# Reading a nanobody interface, change by change

The surface our nanobody covers is mostly helical, with a few strand and loop residues alongside, and it mixes acidic side chains with hydrophobic patches. It belongs to a gamma-butyrobetaine hydroxylase-like N-terminal domain-containing protein from a Poribacteria bacterium.

Here is the target: MNEYQPVEIRRLSNSLFIQWKDGIESECTYRILRQNCPCARCDALRIEKNPLQILPSEEYWEELQIVNIQKVGKYAIRIQWSDGHKTGIYTYDFLRELIEL

And here is the starting nanobody: QLQLQESGPGLVKPSETLSLTCTVSGGLISSGVYFWSWIRQPPGKGLEWIGHIDFIGNTNYNPSLKNRVTISVDTSKNQFSLKLSSVTAADTAVYYCARTHRLTGEIDSRGQGTLVTVSS

Predicted structure:
């Protein structure tokens, strides 16, 4: 059973705030969330480690926002990003561990 | 305690499909923290990564094998599987299933391994 359950998820200006059922509060920047998107394409890009890959500018990260958050079952959320990326499904255990790293 | 166990035929004829199942106990495949991976070790050689799958079904494969590999997951049975088509003697190896951490890439659990021999 997924032990980590959010009681509240809020979008802040540049980060996502999560209050967990166990009383812990977490905050993860949109940059970290987007860089670690668990969708297949993003996983493939991280695995390739292509040195010719063009990295986004600091302005890109400063402007990045979450457009929409959808619940997926009782275990995850789907995040739609302002850059058009919308394929990532973030499980609560992944969100909890990502923030603690 | 998480345990992984490989199962399937130990002998496969050339040109046929090698098929293995990994049964996971003591933990759930439905975690988003991990990849569920297949690795093999041919006789006298090092470990070779075959590919992995996450619980949603997203896969990545070793480019040298990708035309012959299919990895699938069945979260209701807490199992994931490997199919390697068109096998030859070069595919004789000990096959391992493993759990690898999405963020670090480390193998944190591995099965005991099962020898698959490709022979007439």
């Amino acid at each position: 059973m997924n032990e980590y359950q959010p009681v509240e998820i809020r979008r802040l200006s540049n980060s996502l705030f999560i209050q967990w059922k166990d009383g812990i509060e977490s905050e993860c920047t949109y940059r970290i969330l987007r860089q670690n998107c668990p969708c297949a394409r993003c996983d493939a890009l991280r695995i390739e480690k292509n040195p010719l890959q063009i990295l986004p500018s600091e302005e890109y990260w400063e402007e990045l926002q979450i457009v929409n958050i959808q619940k997926v079952g009782k275990y995850a959320i789907r995040i739609q990003w302002s850059d058009g990326h919308k394929t990532g499904i973030y499980t609560y255990d992944f969100l909890r561990e990502l923030i603690e790293l | 305690q998480l345990q992984l166990q490989e199962s399937g035929p130990g002998l496969v004829k050339p040109s046929e499909t090698l098929s293995l199942t990994c049964t996971v106990s003591g933990g759930l495949i439905s975690s988003g923290v991990y990849f569920w991976s297949w690795i093999r070790q041919p006789p006298g050689k090092g470990l070779e990564w075959i590919g992995h799958i996450d619980f949603i079904g997203n896969t990545n494969y070793n480019p040298s094998l990708k035309n012959r590999v299919t990895i699938s997951v069945d979260t209701s049975k807490n199992q994931f599987s490997l199919k390697l088509s068109s096998v030859t003697a070069a595919d004789t190896a000990v096959y391992y299933c493993a759990r690898t951490h999405r963020l670090t890439g480390e193998i944190d659990s591995r099965g005991q391994g099962t020898l698959v021999t490709v022979s007439s």

All structures and binding effects here are computed, and none has been tested experimentally. Numbering runs sequentially along each chain, without an antibody scheme.

At the start, the binder's CDR1 meets target D93 and E97, while CDR2 stretches from target Y75 and I89 to A44 and I47. CDR3 rests against target F94, and its R102 forms a salt bridge with target D43. Each round modifies the best design so far, which we call the baseline.

## Round 1: F55Y/R102K

We begin with F55Y in CDR2 and R102K in CDR3, and the pair scores far below the baseline. Binder F55 normally lies against target Y75 and T91, while R102 reaches target P38, D43 and F94. Both swaps look conservative, yet the variant cannot be placed reliably, and we cannot separate their effects.

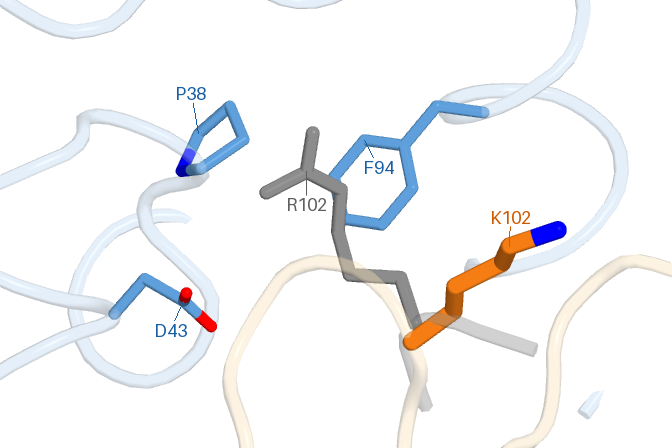
R102K with target P38, D43 and F94; the old side chain is gray, the new one orange and the target residues blue. These views use one predicted model apiece and draw its polar contacts as dashes; the description keeps to bonds found in a majority of the models.

## Round 2: S31D/R102K

Pairing R102K with S31D in CDR1 is predicted to be severely deleterious. No dependable binding mode emerges. Binder S31 hydrogen-bonds to target D93, so an aspartate could bring two negative charges together. The lysine is common to both rounds, which makes it a suspect without isolating it.

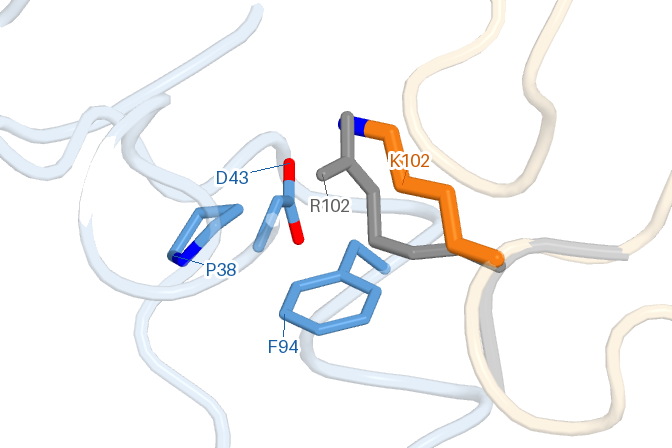
R102K laid onto the earlier design's pose, beside target P38, D43 and F94.

## Round 3: G105R

G105R, in CDR3, gives a better predicted binder and becomes the baseline. The glycine has no steady contact, whereas arginine forms a salt bridge with target D43, despite lying near the positive target R46.

Notice how the neighbors respond. Binder H52 and N60 gain hydrogen bonds to D43, and N60 gains another to the target A40 backbone. Binder R102 gives up its salt bridge, and the acidic binder D54 no longer sits close to D43. The benefit plausibly comes from this whole rearrangement.

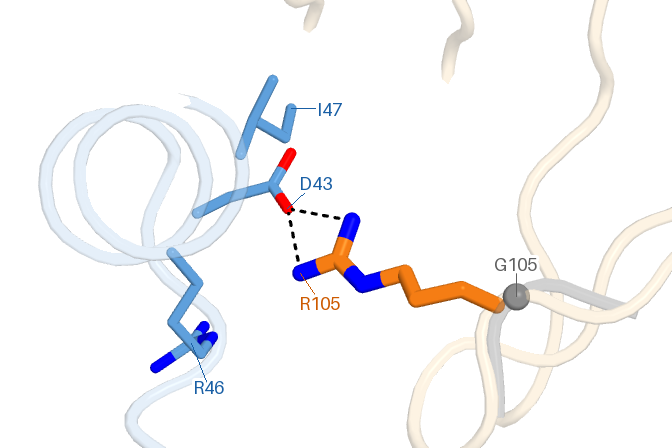
G105R with target D43, R46 and I47.

## Round 4: H101R/R102M

Changing two CDR3 neighbors, H101R/R102M, is predicted to be highly damaging. In the baseline, H101 hydrogen-bonds to target E97, and R102 to the backbone of target P38. Methionine's side chain cannot donate that second bond, but with no trustworthy complex, either change could be responsible.

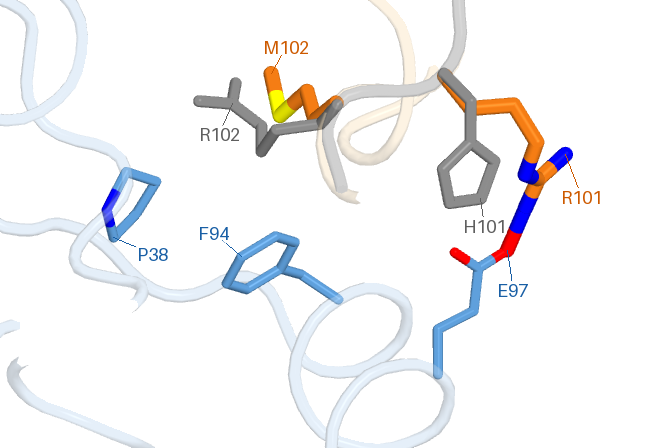
H101R and R102M beside target P38, F94 and E97.

## Round 5: V33P

With V33P in CDR1, we get a far poorer predicted binder. The valine nestles against target D93 and E97. Proline restricts the backbone and removes its amide hydrogen, so it may distort the loop, although the variant's placement is too uncertain to show this.

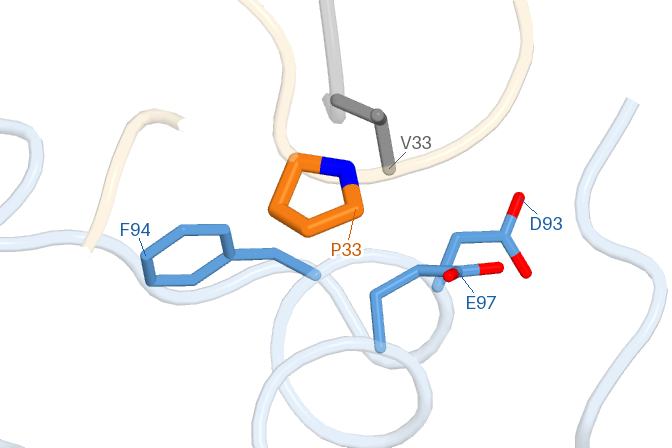
V33P near target D93, F94 and E97.

## Round 6: L28M/R105Q

L28M in CDR1 together with R105Q in CDR3 scores below the baseline. Binder position 28 makes no consistent contact either way. Glutamine at 105 loses the salt bridge to target D43 and only grazes target R46 and I47. Binder H52 and N60 lose their bonds to D43, while R102 and D54 return to it. That reverses much of round 3, pointing to the lost arginine as the likelier cause.

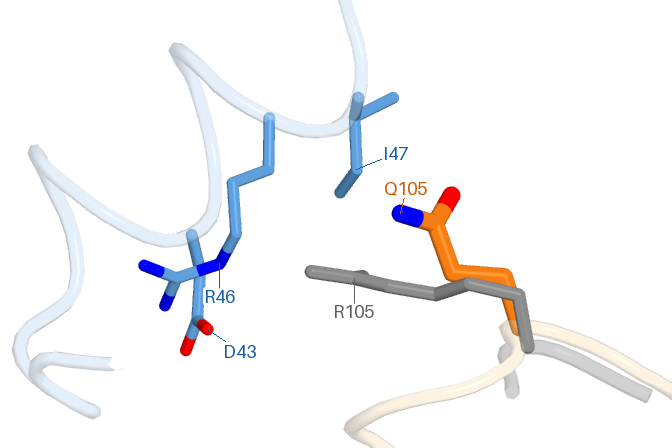
R105Q with target D43, R46 and I47.

## Round 7: H101Y

Next comes H101Y in CDR3, which is predicted to be strongly deleterious. The histidine both touches and hydrogen-bonds to target E97. Tyrosine can also donate a hydrogen bond, but no convincing complex forms, perhaps because its larger, rigid ring does not fit.

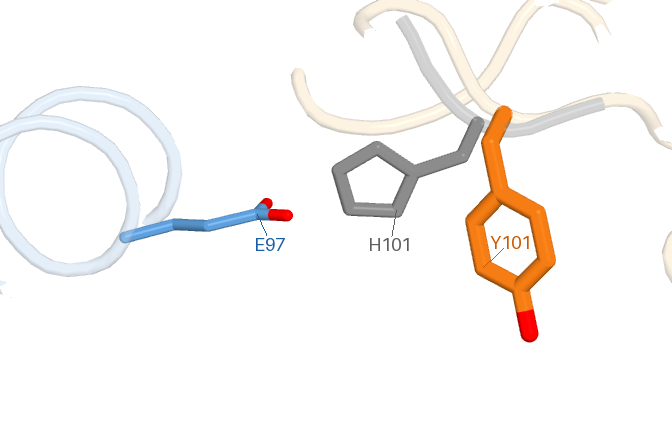
H101Y beside target E97.

## Round 8: S30M/T59A

S30M in CDR1 and T59A in CDR2 are jointly predicted to be beneficial, and both carry forward. Binder position 30 goes from brushing target M1 to brushing target Y75, while position 59 keeps its faint contact with target A40. Such marginal contacts do not explain the gain.

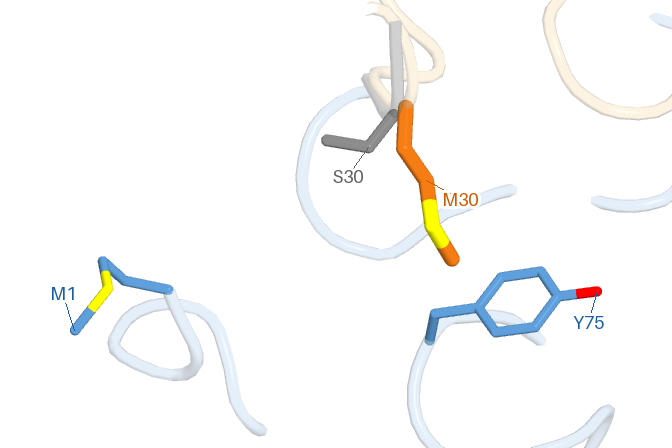
S30M with target M1 and Y75.

## Round 9: R102V

On its own, R102V makes a poorer predicted binder. This CDR3 arginine lies against target P38 and F94 and hydrogen-bonds to the P38 backbone. Valine retains only a light touch on F94, which suggests that it is too short to cover the patch.

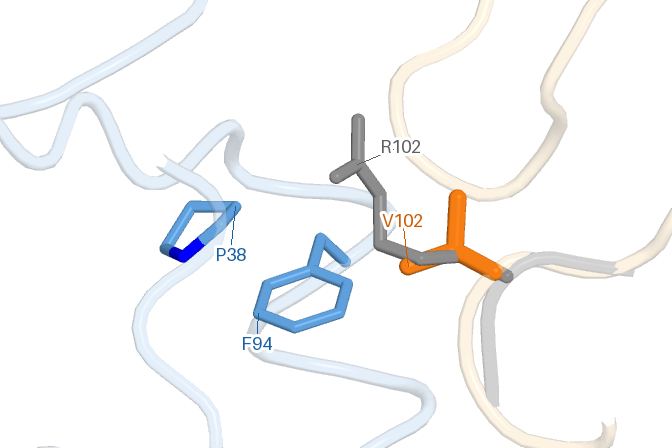
R102V beside target P38 and F94.

## Round 10: R102S/L103D

The CDR3 pair R102S/L103D scores far below the baseline, with no reliable binding geometry. Serine lacks the arginine's reach toward target P38 and F94. Binder L103 sits against target F94 and L98, where an aspartate would probably pay a price for shedding water. Both changes may contribute.

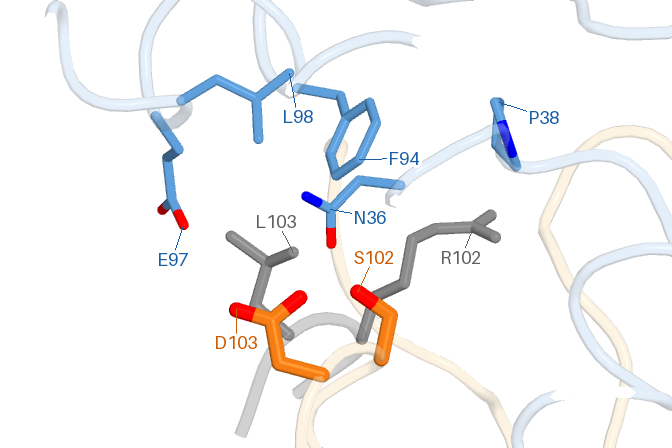
R102S and L103D laid onto the earlier design's pose, with target N36, P38, F94, E97 and L98.

## Round 11: H52L

In CDR2, H52L is predicted to be damaging. Leucine finds a contact with target I47 but gives up the histidine's hydrogen bond to target D43. Binder N60 also loses its bonds to target A40 and D43, and binder D54 again approaches D43. The R102 salt bridge returns, but apparently neither it nor the new packing makes up for that polar network.

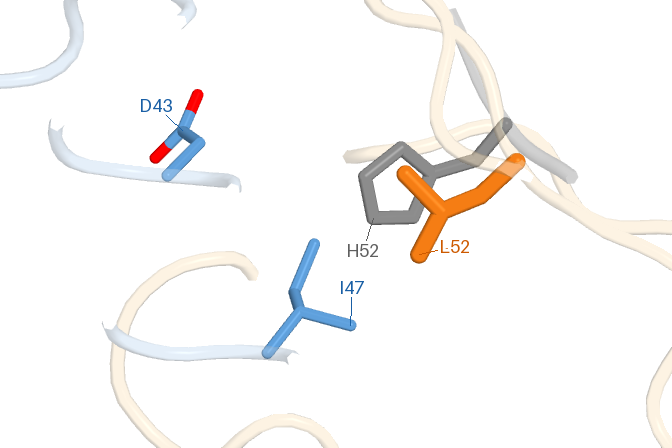
H52L with target D43 and I47.

## Round 12: F55I/H101K

Combining F55I in CDR2 with H101K in CDR3 is predicted to be advantageous, so both enter the baseline. Curiously, each position loses contacts. Isoleucine only skims target T91, where phenylalanine rests on both Y75 and T91, and lysine drops the histidine's bond to target E97 without finding a steady partner.

Elsewhere, binder N58 gains a hydrogen bond to the target P38 backbone and packing against C39, and binder L103 meets target E97. The benefit may therefore be indirect, and neither change alone can claim it.

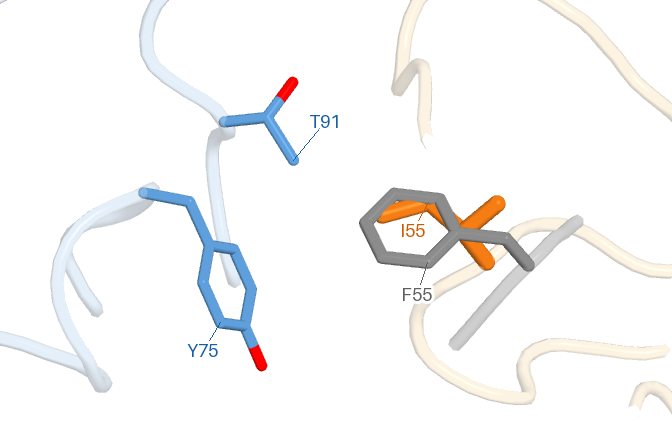
F55I beside target Y75 and T91.

## Round 13: I55F/R102Q

Restoring phenylalanine with I55F while adding R102Q yields a much poorer predicted binder, with no settled pose. In this baseline, binder I55 scarcely reaches target T91, and R102 contacts just target F94. Undoing part of round 12 may hurt, as may shortening and neutralizing residue 102.

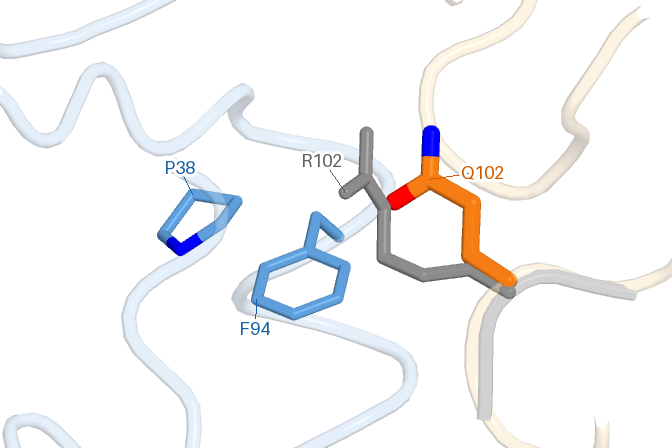
R102Q with target P38 and F94.

## Round 14: F35Y/N60L

F35Y in CDR1 plus N60L in CDR2 scores below the baseline. Tyrosine keeps the ring against target D43 and adds a hydrogen bond to it. Leucine contacts target D43, A44 and I47, but cannot make the asparagine's bonds to D43 and the A40 backbone. Those losses may outweigh the new bond, though neither change is tested alone.

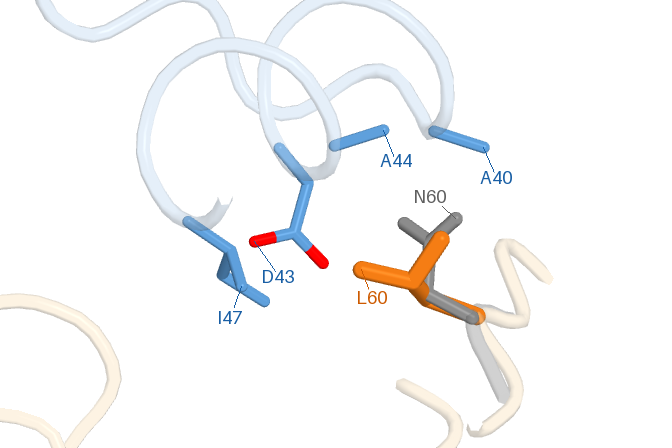
N60L among target A40, D43, A44 and I47.

## Round 15: R102A/L103I

Back in CDR3, R102A/L103I is predicted to be severely damaging. Both original residues lean on target F94, and binder L103 also reaches target E97 and L101. Trimming one side chain and moving the other's branch point could undo that packing, but the modeled complex is too uncertain to confirm it.

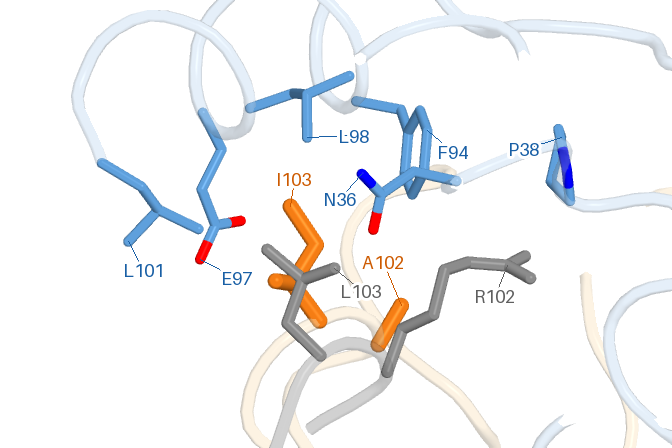
R102A and L103I with target residues including F94, E97, L98 and L101.

## Round 16: S31H/A59I

With S31H in CDR1 and A59I in CDR2, the design scores far below the baseline and has no credible placement. Both changes enlarge small residues. Histidine may spoil the serine's hydrogen bond to target D93, or isoleucine may crowd the spot where alanine just reaches target A40.

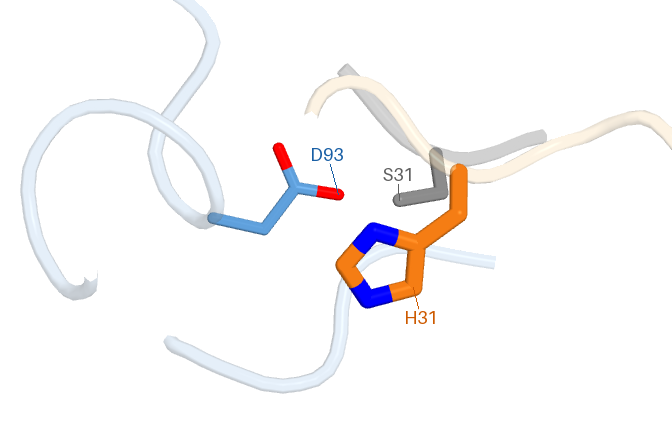
S31H beside target D93.

## Round 17: R102K

R102K, now alone, is predicted to be neutral, and the baseline keeps its arginine. Lysine preserves the packing against target F94, and binder N58 gains a hydrogen bond to the target A40 backbone. So why do rounds 1 and 2 differ? Their companion changes may be responsible, or arginine may matter more in the starting design, where it also bonds to target P38 and D43.

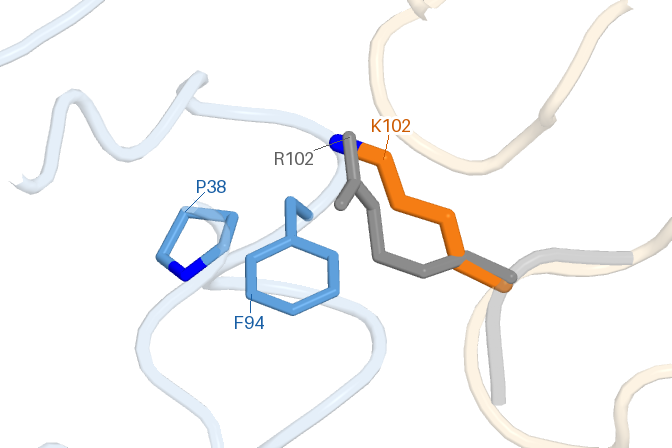
R102K with target P38 and F94.

## Round 18: R102F

An aromatic ring at the same position, R102F, gives a far poorer predicted binder. We might expect it to take over the arginine's packing against target F94, yet no reliable pose appears. Taken with the lysine result, this suggests a preference for a long, flexible, positive side chain.

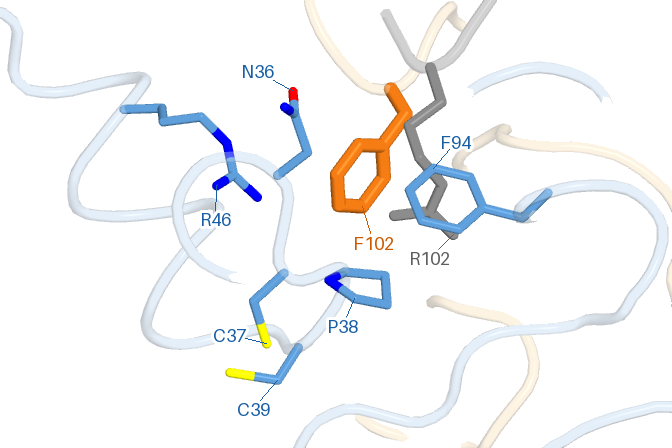
R102F amid target N36, C37, P38, C39, R46 and F94.

## Round 19: R105I

R105I, in CDR3, is predicted to be deleterious. Isoleucine loses the salt bridge to target D43 and makes no lasting contact of its own. Binder N58 also loses its bond to target P38, and N60 its packing against target I47. As in round 6, pairing with D43 seems worth the nearness of target R46.

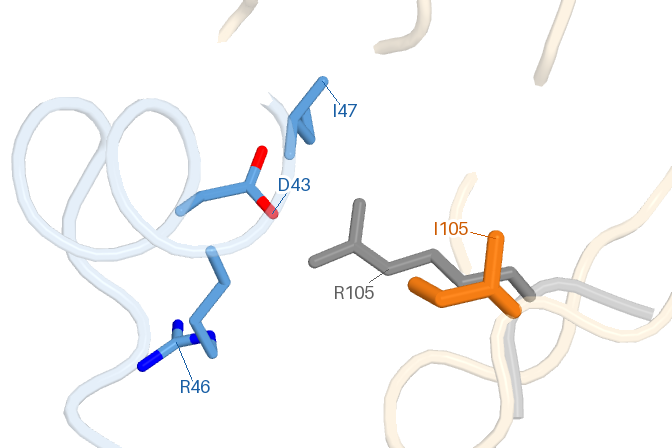
R105I with target D43, R46 and I47.

## The best design and what this target wants

The best design comes from round 12 and carries S30M/F55I/T59A/H101K/G105R. It is a far better predicted binder than the start, with a confidently modeled interface.

Here is its sequence: QLQLQESGPGLVKPSETLSLTCTVSGGLIMSGVYFWSWIRQPPGKGLEWIGHIDIIGNANYNPSLKNRVTISVDTSKNQFSLKLSSVTAADTAVYYCARTKRLTREIDSRGQGTLVTVSS

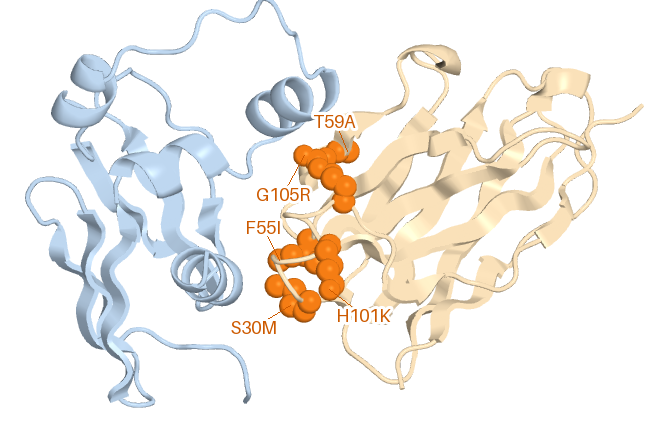
The whole final complex, with the target pale blue, the binder pale orange and the side chains that differ from the start as orange spheres.

First, the predictions favor a polar network around target D43: a salt bridge from binder R105 and hydrogen bonds from H52 and N60, with F35 packed alongside. Binder N58 and N60 also hold the target backbone at P38 and A40.

Second, they favor covering target F94 with the hydrophobic binder residues V33 and L103, plus arginine or, in the final setting, lysine at 102. Nearby, the small binder residues S31 and G32 hydrogen-bond to target D93, the glycine through its backbone. Binder M30, W49 and I56 add hydrophobic contacts with target Y75, I47 and I89, respectively. The changes S30M/T59A and F55I/H101K are supported only as pairs.

As for what to avoid, single changes in the binder argue against proline at 33, leucine at 52, tyrosine at 101, valine or phenylalanine at 102, and isoleucine at 105. Paired changes cast less certain doubt on replacing S31, N60 or L103. Around target D43, the predictions consistently favor keeping charged and hydrogen-bonding partners over trading them for hydrophobic side chains.